# Side-chain changes in a nanobody designed against ribosomal protein L7/L12

The target, 50S ribosomal protein L7/L12 from a candidate-phyla bacterium: MGKIIEGHFDGQNMIGPDGKTYPVPANYASKSKLIEGDTLKLTIATDGSFIYKQIGPIERKKLIARIELDNGQYVAVVGDNHYKVLYASVTYFKAQPGDEVTIVLPMSGEANWAAIEAVIGA

The starting nanobody: QVQLVESGGGLVQAGGSLRLSCTASGYTKFTPNYAWYRQAPGKERELVAAILNPRGLDYADSVKGRFTISRDNTKNTVSLQMDSLKPEDTAVYYCNADFFAEFMGAWHIFWGQGTQVTVSS

Folding the sequences together gives this model.
């Protein structure tokens, strides 16, 4: 029987109830459009493999942003706000600096990360 | 079960290069996403590079421009070319594969046993 841990996505990883950080593959986060605050279930199987399932997505809002590269970090810019985006998402969607994208954020509250949903005009 | 076997680790002087390879077996029908993670003593396992099917790349900031991930789907192999190695690259490097299992509605992530890379100054 494997170990089950529930935690929340912090923009890159899962934070468990013990405060420990558990790796969330960038490809999973990018393709699933995970955002800060989403609740994840991690099952650690007896062979050490990880099984992730999203079990509590938070309410989302969508905004139009421009992708920019800021000192090696891709960000989505909406007015004066800058949100980090996963590099895997940028390359998956083939976004480039200057492109407009639809991003997903938590409906309310603070966020440092955004998920890319689509490149505008694709 | 899926098995991932890493090779190519070893001892290298700073500024040198290594090429890590990972072969996946036990897959029947899936083309997984691949990644390399590393873990130095006393640190958490961190992403080094990822390559998504059908496309998408991710690199840790600390390795951009020095490391290159590639894959060969016909051989179920993922490789990591590591150039301009630094002592801070010293770690156990883990091959990682993941895919979405529609039957379970869940992402499955498999790990190799790891290969040691030691970069001397």
């Amino acid at each position: 029987m494997g170990k089950i841990i529930e935690g929340h996505f912090d923009g890159q990883n899962m934070i468990g109830p013990d405060g420990k950080t558990y790796p969330v593959p960038a490809n999973y986060a990018s393709k699933s459009k995970l955002i800060e605050g989403d609740t994840l279930k991690l099952t650690i199987a007896t062979d050490g493999s990880f099984i992730y399932k999203q079990i509590g997505p938070i309410e989302r809002k969508k905004l139009i942003a421009r992708i920019e590269l800021d000192n090696g970090q891709y960000v989505a810019v909406v007015g004066d706000n800058h949100y980090k985006v996963l590099y895997a998402s940028v390359t998956y969607f083939k976004a480039q600096p200057g492109d407009e994208v639809t991003i997903v954020l938590p409906m309310s509250g603070e966020a440092n990360w955004a998920a890319i949903e689509a490149v505008i005009g694709a | 079960q899926v098995q991932l076997v890493e090779s190519g680790g070893g001892l290298v002087q700073a500024g040198g290069s290594l090429r890590l390879s990972c072969t996946a077996s036990g897959y029947t029908k899936f083309t997984p996403n691949y990644a390399w993670y590393r873990q130095a003593p006393g640190k958490e396992r961190e992403l080094v590079a990822a390559i998504l099917n059908p496309r998408g790349l991710d690199y840790a900031d600390s390795v951009k421009g020095r490391f290159t991930i590639s894959r060969d789907n016909t051989k179920n192999t993922v490789s990591l070319q590591m150039d301009s190695l630094k002592p801070e690259d010293t770690a156990v490097y883990y091959c990682n594969a993941d895919f979405f299992a529609e039957f379970m509605g869940a992402w499955h992530i498999f790990w190799g046993q790891g290969t040691q890379v030691t970069v001397s100054s």

The site combined strand residues G48 to Q54, loop prolines P23 and P25, and helical residues including N27, Y28, Y87, A88 and T91. The binder's CDR3 paired with the strand through backbone hydrogen bonds, CDR2 lay against the target from Y87 to K94, and framework residues Y37 and W111 met target P23. Residues are numbered sequentially along each chain, not by an antibody scheme. All structures and effects described here were computed, and no binding was measured.

## 1. D58T

The D58T variant was judged likely to bind less avidly than the running best, then the starting nanobody. In CDR2, D58 had rested against target Y87 and A88. Threonine removed the charge and added a branch near the backbone, but the complex could not be modelled reliably, leaving the cause unclear.

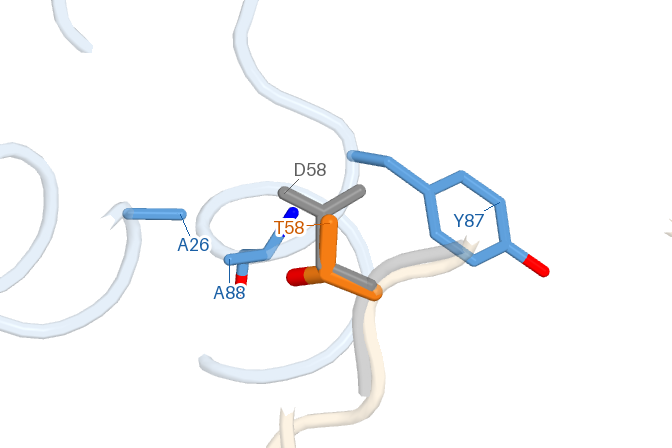
D58T overlaid on the earlier pose near target A26, Y87 and A88, with the old side chain gray, the new one orange and target residues blue. Only one of the repeated predictions is pictured each time, with dashes for its possible hydrogen bonds; the text goes by what most predictions agree on, which may be fewer bonds.

## 2. F100I

With F100I, the binder was expected to grip the target more loosely than the running best. F100, in CDR3, had made no consistent target contact, and the variant had no dependable pose, so contacts did not explain the decline.

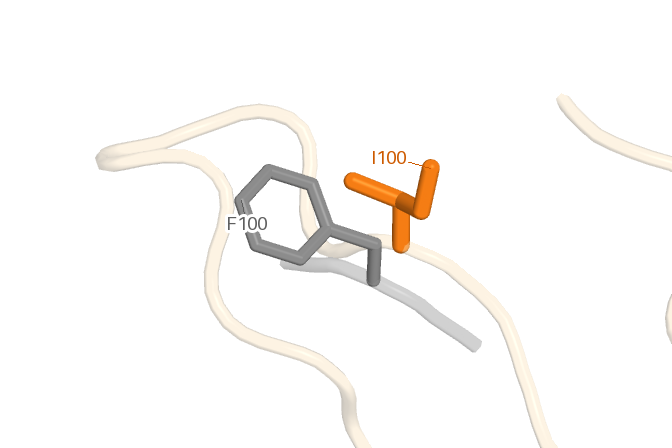
F100I, with no target residue near enough to draw.

## 3. A106E

Relative to the running best, A106E made the predicted interaction neither stronger nor weaker. The CDR3 alanine had only grazed target I51 and Y52. The longer glutamate lay against I51, while binder L57 lost its backbone hydrogen bond to target T91. Gain and loss may have cancelled, and the change was not kept.

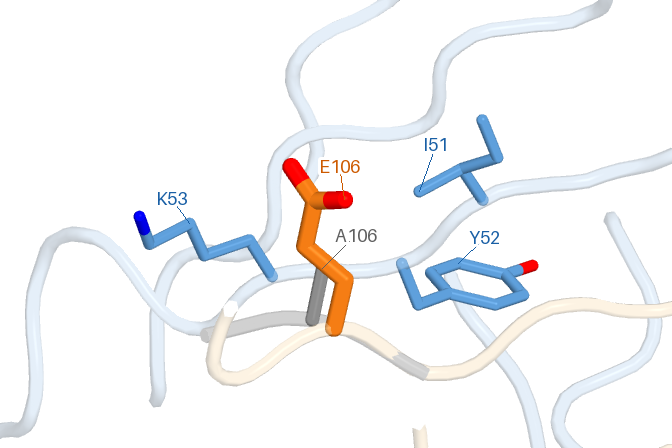
A106E beside target I51, Y52 and K53.

## 4. N53Y/G105S

The N53Y/G105S variant was computed to be a weaker binder than the running best. In CDR2, N53 had formed a backbone hydrogen bond to target K31, while G105 in CDR3 had brushed target K53. Both replacements added bulk, but no reliable pose emerged and neither could be blamed individually.

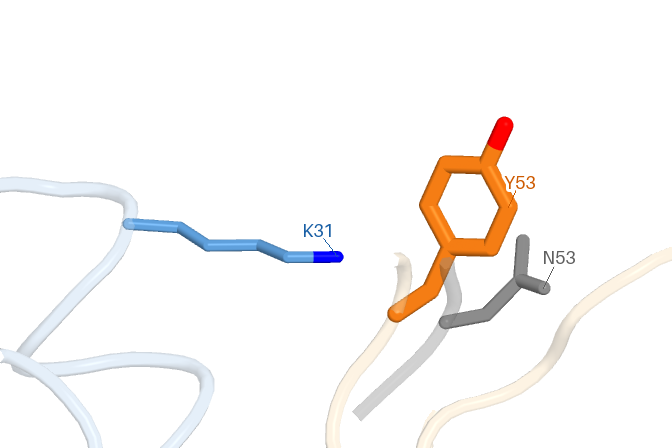
N53Y overlaid on the earlier pose near target K31.

## 5. W107V

The W107V variant was predicted to bind far more avidly and became the running best. The CDR3 tryptophan had lain against target Y28 and K31 and hydrogen-bonded to S32. Valine instead nestled against target P25, Y28 and Y52, keeping the backbone pairing with Y52.

Binder F100 now reached target Y28 and K31, and binder G105 gained a backbone hydrogen bond to Y28. Valine suits strand conformations, and removing the large indole probably let the loop settle around Y28, more than repaying the lost bond to S32.

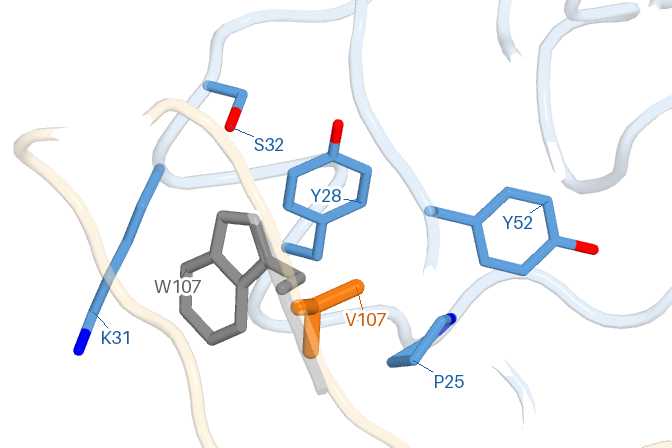
W107V among target P25, Y28, K31, S32 and Y52.

## 6. V107L

Once V107L was made, the modelled grip was far looser than that of the running best. Valine's fit against target P25, Y28 and Y52 gave way to an uncertain pose. Leucine is also hydrophobic but is longer and branches farther from the backbone, suggesting that shape mattered here.

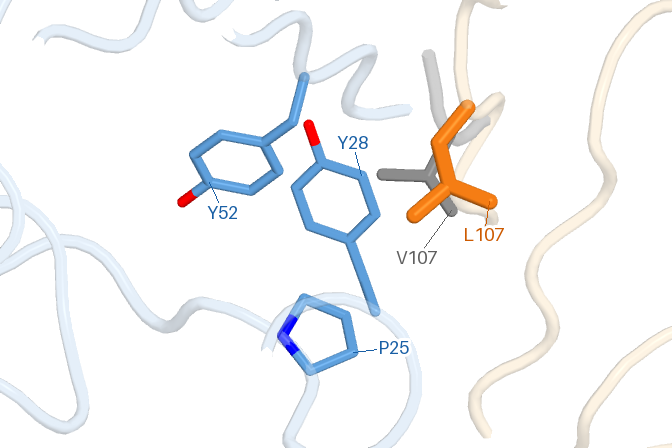
V107L near target P25, Y28 and Y52.

## 7. H108Y

H108Y made the predicted interaction much weaker than in the running best. The CDR3 histidine had touched target I51 and hydrogen-bonded to S49; tyrosine kept only the I51 contact. Backbone hydrogen bonds from binder N53 to target K31 and from binder G105 to target Y28 also disappeared. The larger ring may have unsettled the loop.

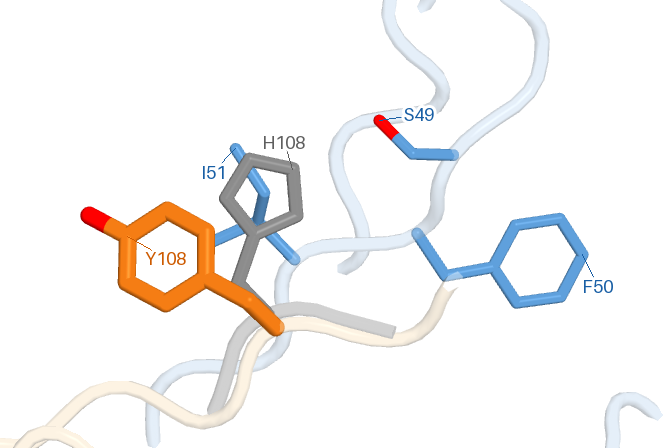
H108Y beside target S49, F50 and I51.

## 8. F100V/A106W/I109T

Set against the running best, F100V/A106W/I109T was a far weaker binder in the prediction. Within CDR3, V100 gave up target Y28 and K31 and merely skimmed N27, while W106 leaned on target K53. T109 kept isoleucine's contacts with target P25 and F50, including the backbone pairing, but lost Y52.

Binder E102 gained a salt bridge to target K31, whereas binder N53 lost its bond to that residue. Reduced hydrophobic cover of the two tyrosines was a plausible cost, although no change was isolated.

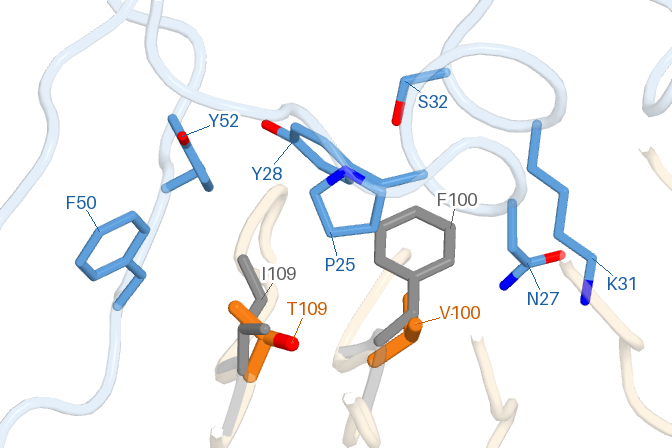
I109T and F100V with target P25, N27, Y28, K31, S32, F50 and Y52.

## 9. D58R

The D58R variant was expected to bind much less avidly than the running best. A long, positive side chain replaced the aspartate beside target Y87 and A88, which offered no opposite charge. Without a trustworthy pose, the effects of length and charge could not be separated.

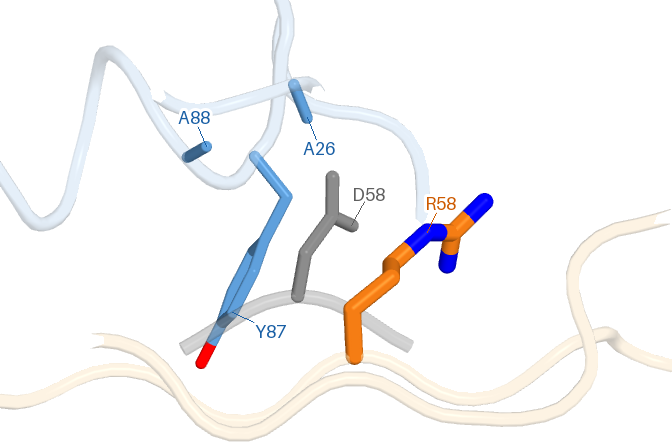
D58R near target A26, Y87 and A88.

## 10. L52I/A106P

With L52I/A106P, the binder was predicted to hold the target far more loosely than the running best. L52, in CDR2, had rested on target N27, and A106 had lightly touched target Y28, Y52 and K53. No convincing complex resulted. Proline may have constrained the backbone next to V107, though the altered branching at binder position 52 could also have contributed.

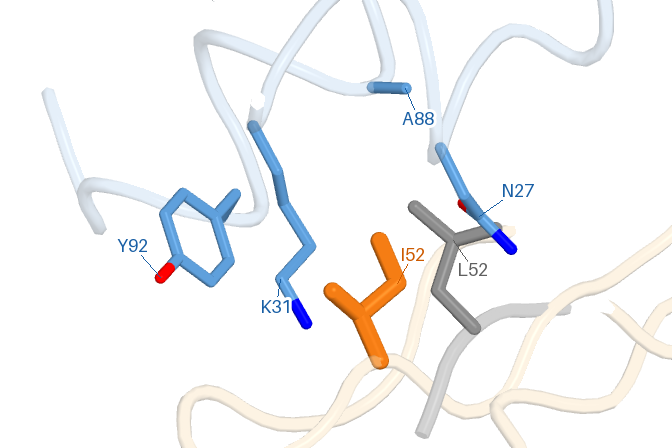
L52I near target N27, K31, A88 and Y92.

## 11. A106D/V107A

Relative to the running best, A106D/V107A greatly weakened the computed interaction. The binder could no longer be placed with confidence. Alanine lacks the two methyl groups that valine had presented to target P25, Y28 and Y52, a likely cost, but the new charge at binder position 106 was not tested separately.

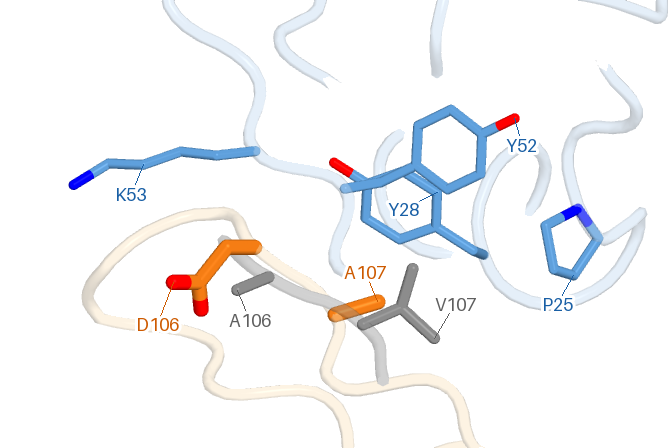
V107A and A106D near target P25, Y28, Y52 and K53.

## 12. G56I/D58E

The G56I/D58E variant was modelled as a much weaker binder than the running best. In CDR2, I56 pressed on target T91, which glycine had only grazed, and E58 kept target Y87 but lost A88. Binder R55 no longer lay against target Y92 and K94, and binder N53 lost its bond to target K31. The added bulk may have displaced the loop.

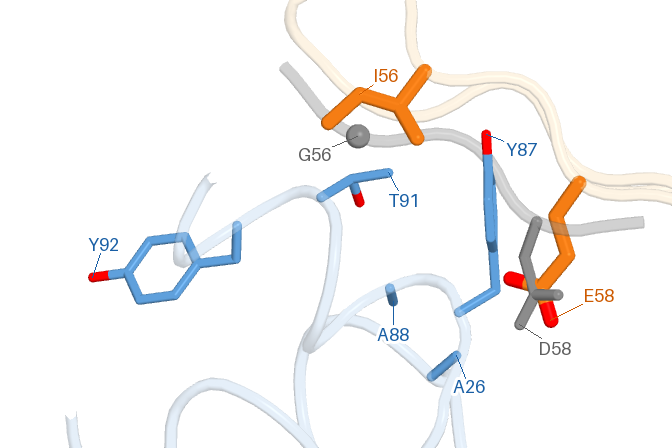
D58E and G56I with target A26, Y87, A88, T91 and Y92.

## 13. R55S/A106L

The R55S/A106L variant was judged likely to bind about as well as the running best and was not retained. In CDR2, serine gave up arginine's contacts with target Y92 and K94, including a hydrogen bond to the Y92 backbone, but removed a positive charge close to that lysine. L106 lay against target K53.

Binder L52 took over target A88 from binder D58, and the backbone bonds from binder N53 and L57 were lost. Relieved repulsion and new packing perhaps offset these losses.

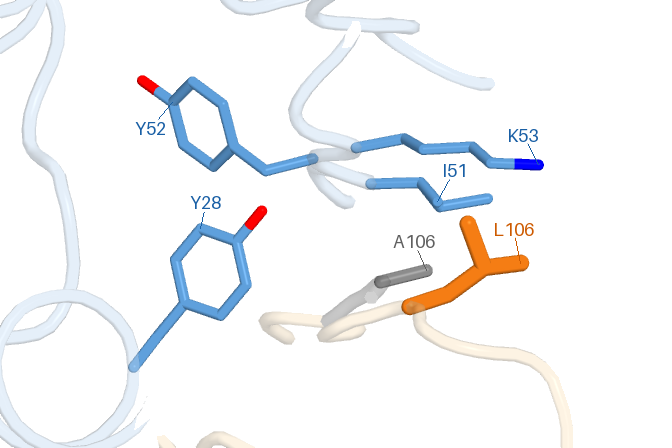
A106L beside target Y28, I51, Y52 and K53.

## 14. D58I

Once D58I was made, the predicted grip was looser than that of the running best. Isoleucine only skimmed target A26 and Y87, where aspartate had rested on Y87 and A88. Binder R55 lost its hold on target Y92, and binder N53 its bond to target K31. Hydrophobicity alone evidently did not suffice; as with threonine, branching near the backbone may have fitted poorly.

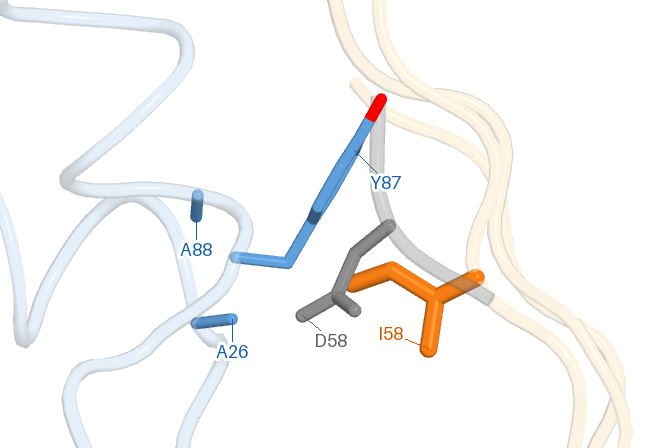
D58I near target A26, Y87 and A88.

## 15. D98N/H108I/I109M

D98N/H108I/I109M strengthened the predicted interaction, and this design became the running best. In CDR3, N98 stayed against target P25 and restored a hydrogen bond to N27 that aspartate had made in the starting design. I108 kept target I51 but gave up the bond to S49. M109 preserved the contacts with target P25, F50 and Y52 and the backbone pairing with F50.

The restored bond or better hydrophobic fit may have helped, but the changes were not separated. Binder N53 again lost its bond to target K31, so neither that bond nor the one to S49 appeared essential.

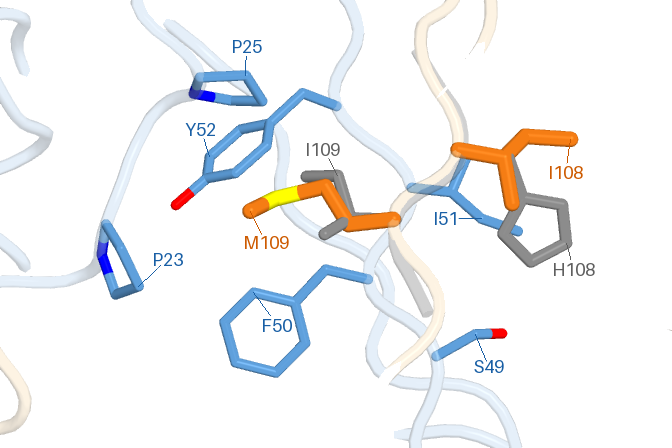
I109M and H108I with target P23, P25, S49, F50, I51 and Y52.

## 16. L52M/L57G/D58W

The L52M/L57G/D58W variant was computed to be equivalent to the running best and was set aside. M52 traded target N27 for Y87 while keeping A88. W58 lay against target Y87, which aspartate by now only brushed, but G57 lacked leucine's backbone hydrogen bond to target T91. Better cover of Y87 may have balanced the losses.

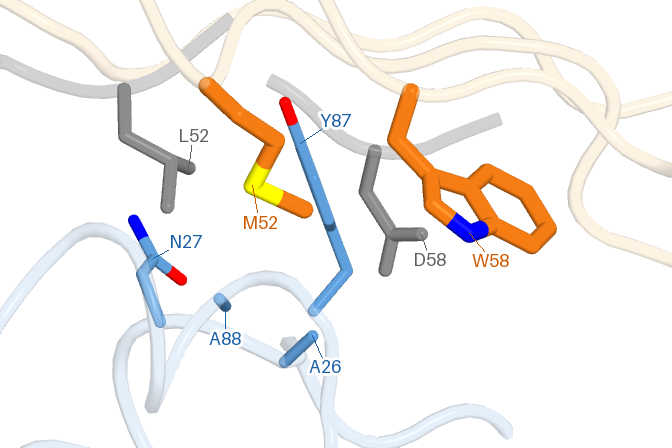
L52M and D58W with target A26, N27, Y87 and A88.

## 17. D58Y/F100I

The D58Y/F100I variant was expected to bind more avidly and became the running best. Y58 rested on target Y87, and binder L52 also gained contact there, suggesting that an aromatic ring suited this surface. I100 kept target Y28 but lost K31.

F100I alone had been unfavorable in the starting design, where that position made no lasting contact. Because the surrounding loop had since changed, that result could not show which change helped here.

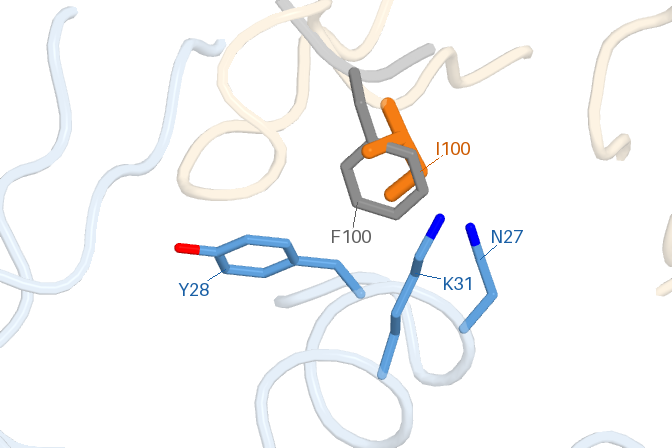
F100I beside target N27, Y28 and K31.

## 18. A106P/V107P/I108E

With A106P/V107P/I108E, the modelled grip was far looser than that of the running best, and no credible pose remained. Proline lacks the amide hydrogen used in strand pairing and probably disrupted the bonding of binder position 107 to target Y52. A second proline and a charge beside hydrophobic target I51 may have compounded this.

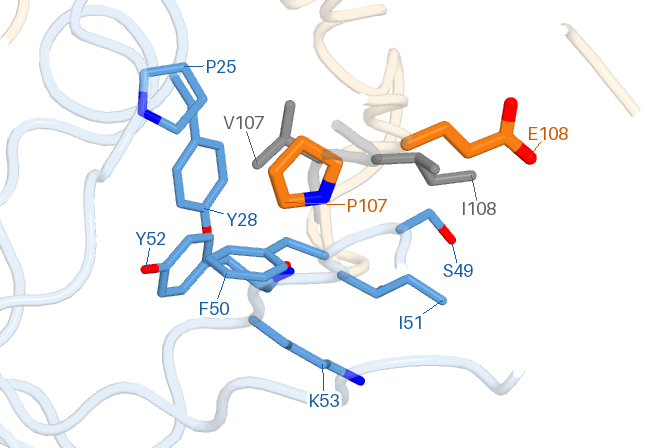
V107P and I108E overlaid on the earlier pose near target P25, Y28 and S49 to K53.

## What the predictions favor

Design 17 was the best overall and was predicted, with a confidently modelled interface, to bind far more strongly than the starting nanobody. It carried D58Y/D98N/F100I/W107V/H108I/I109M.

Its sequence: QVQLVESGGGLVQAGGSLRLSCTASGYTKFTPNYAWYRQAPGKERELVAAILNPRGLYYADSVKGRFTISRDNTKNTVSLQMDSLKPEDTAVYYCNANFIAEFMGAVIMFWGQGTQVTVSS

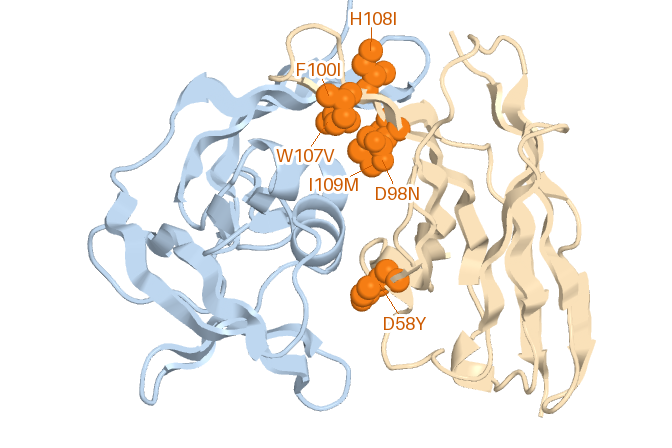
The final complex, with the target pale blue, the binder pale orange and side chains differing from the start as orange spheres.

The predictions favored a CDR3 paired backbone to backbone with target F50 and Y52, with hydrophobic side chains covering P25, Y28 and Y52. Valine at binder position 107 had the clearest support, outperforming both tryptophan and leucine. Changes made in groups supported methionine at binder position 109, isoleucine at 108 against target I51, isoleucine at 100 against target Y28, and asparagine at 98 bonding to target N27. In CDR2, tyrosine at 58 and leucine at 52 together covered target Y87, while the unchanged framework residues Y37 and W111 held target P23.

The predictions disfavored tyrosine at binder position 108 and threonine, isoleucine or arginine at 58. Combinations that put proline at 106 or 107, shrank 107 to alanine, or placed threonine at 109 also fared poorly. Extra contact at position 106 brought no evident benefit.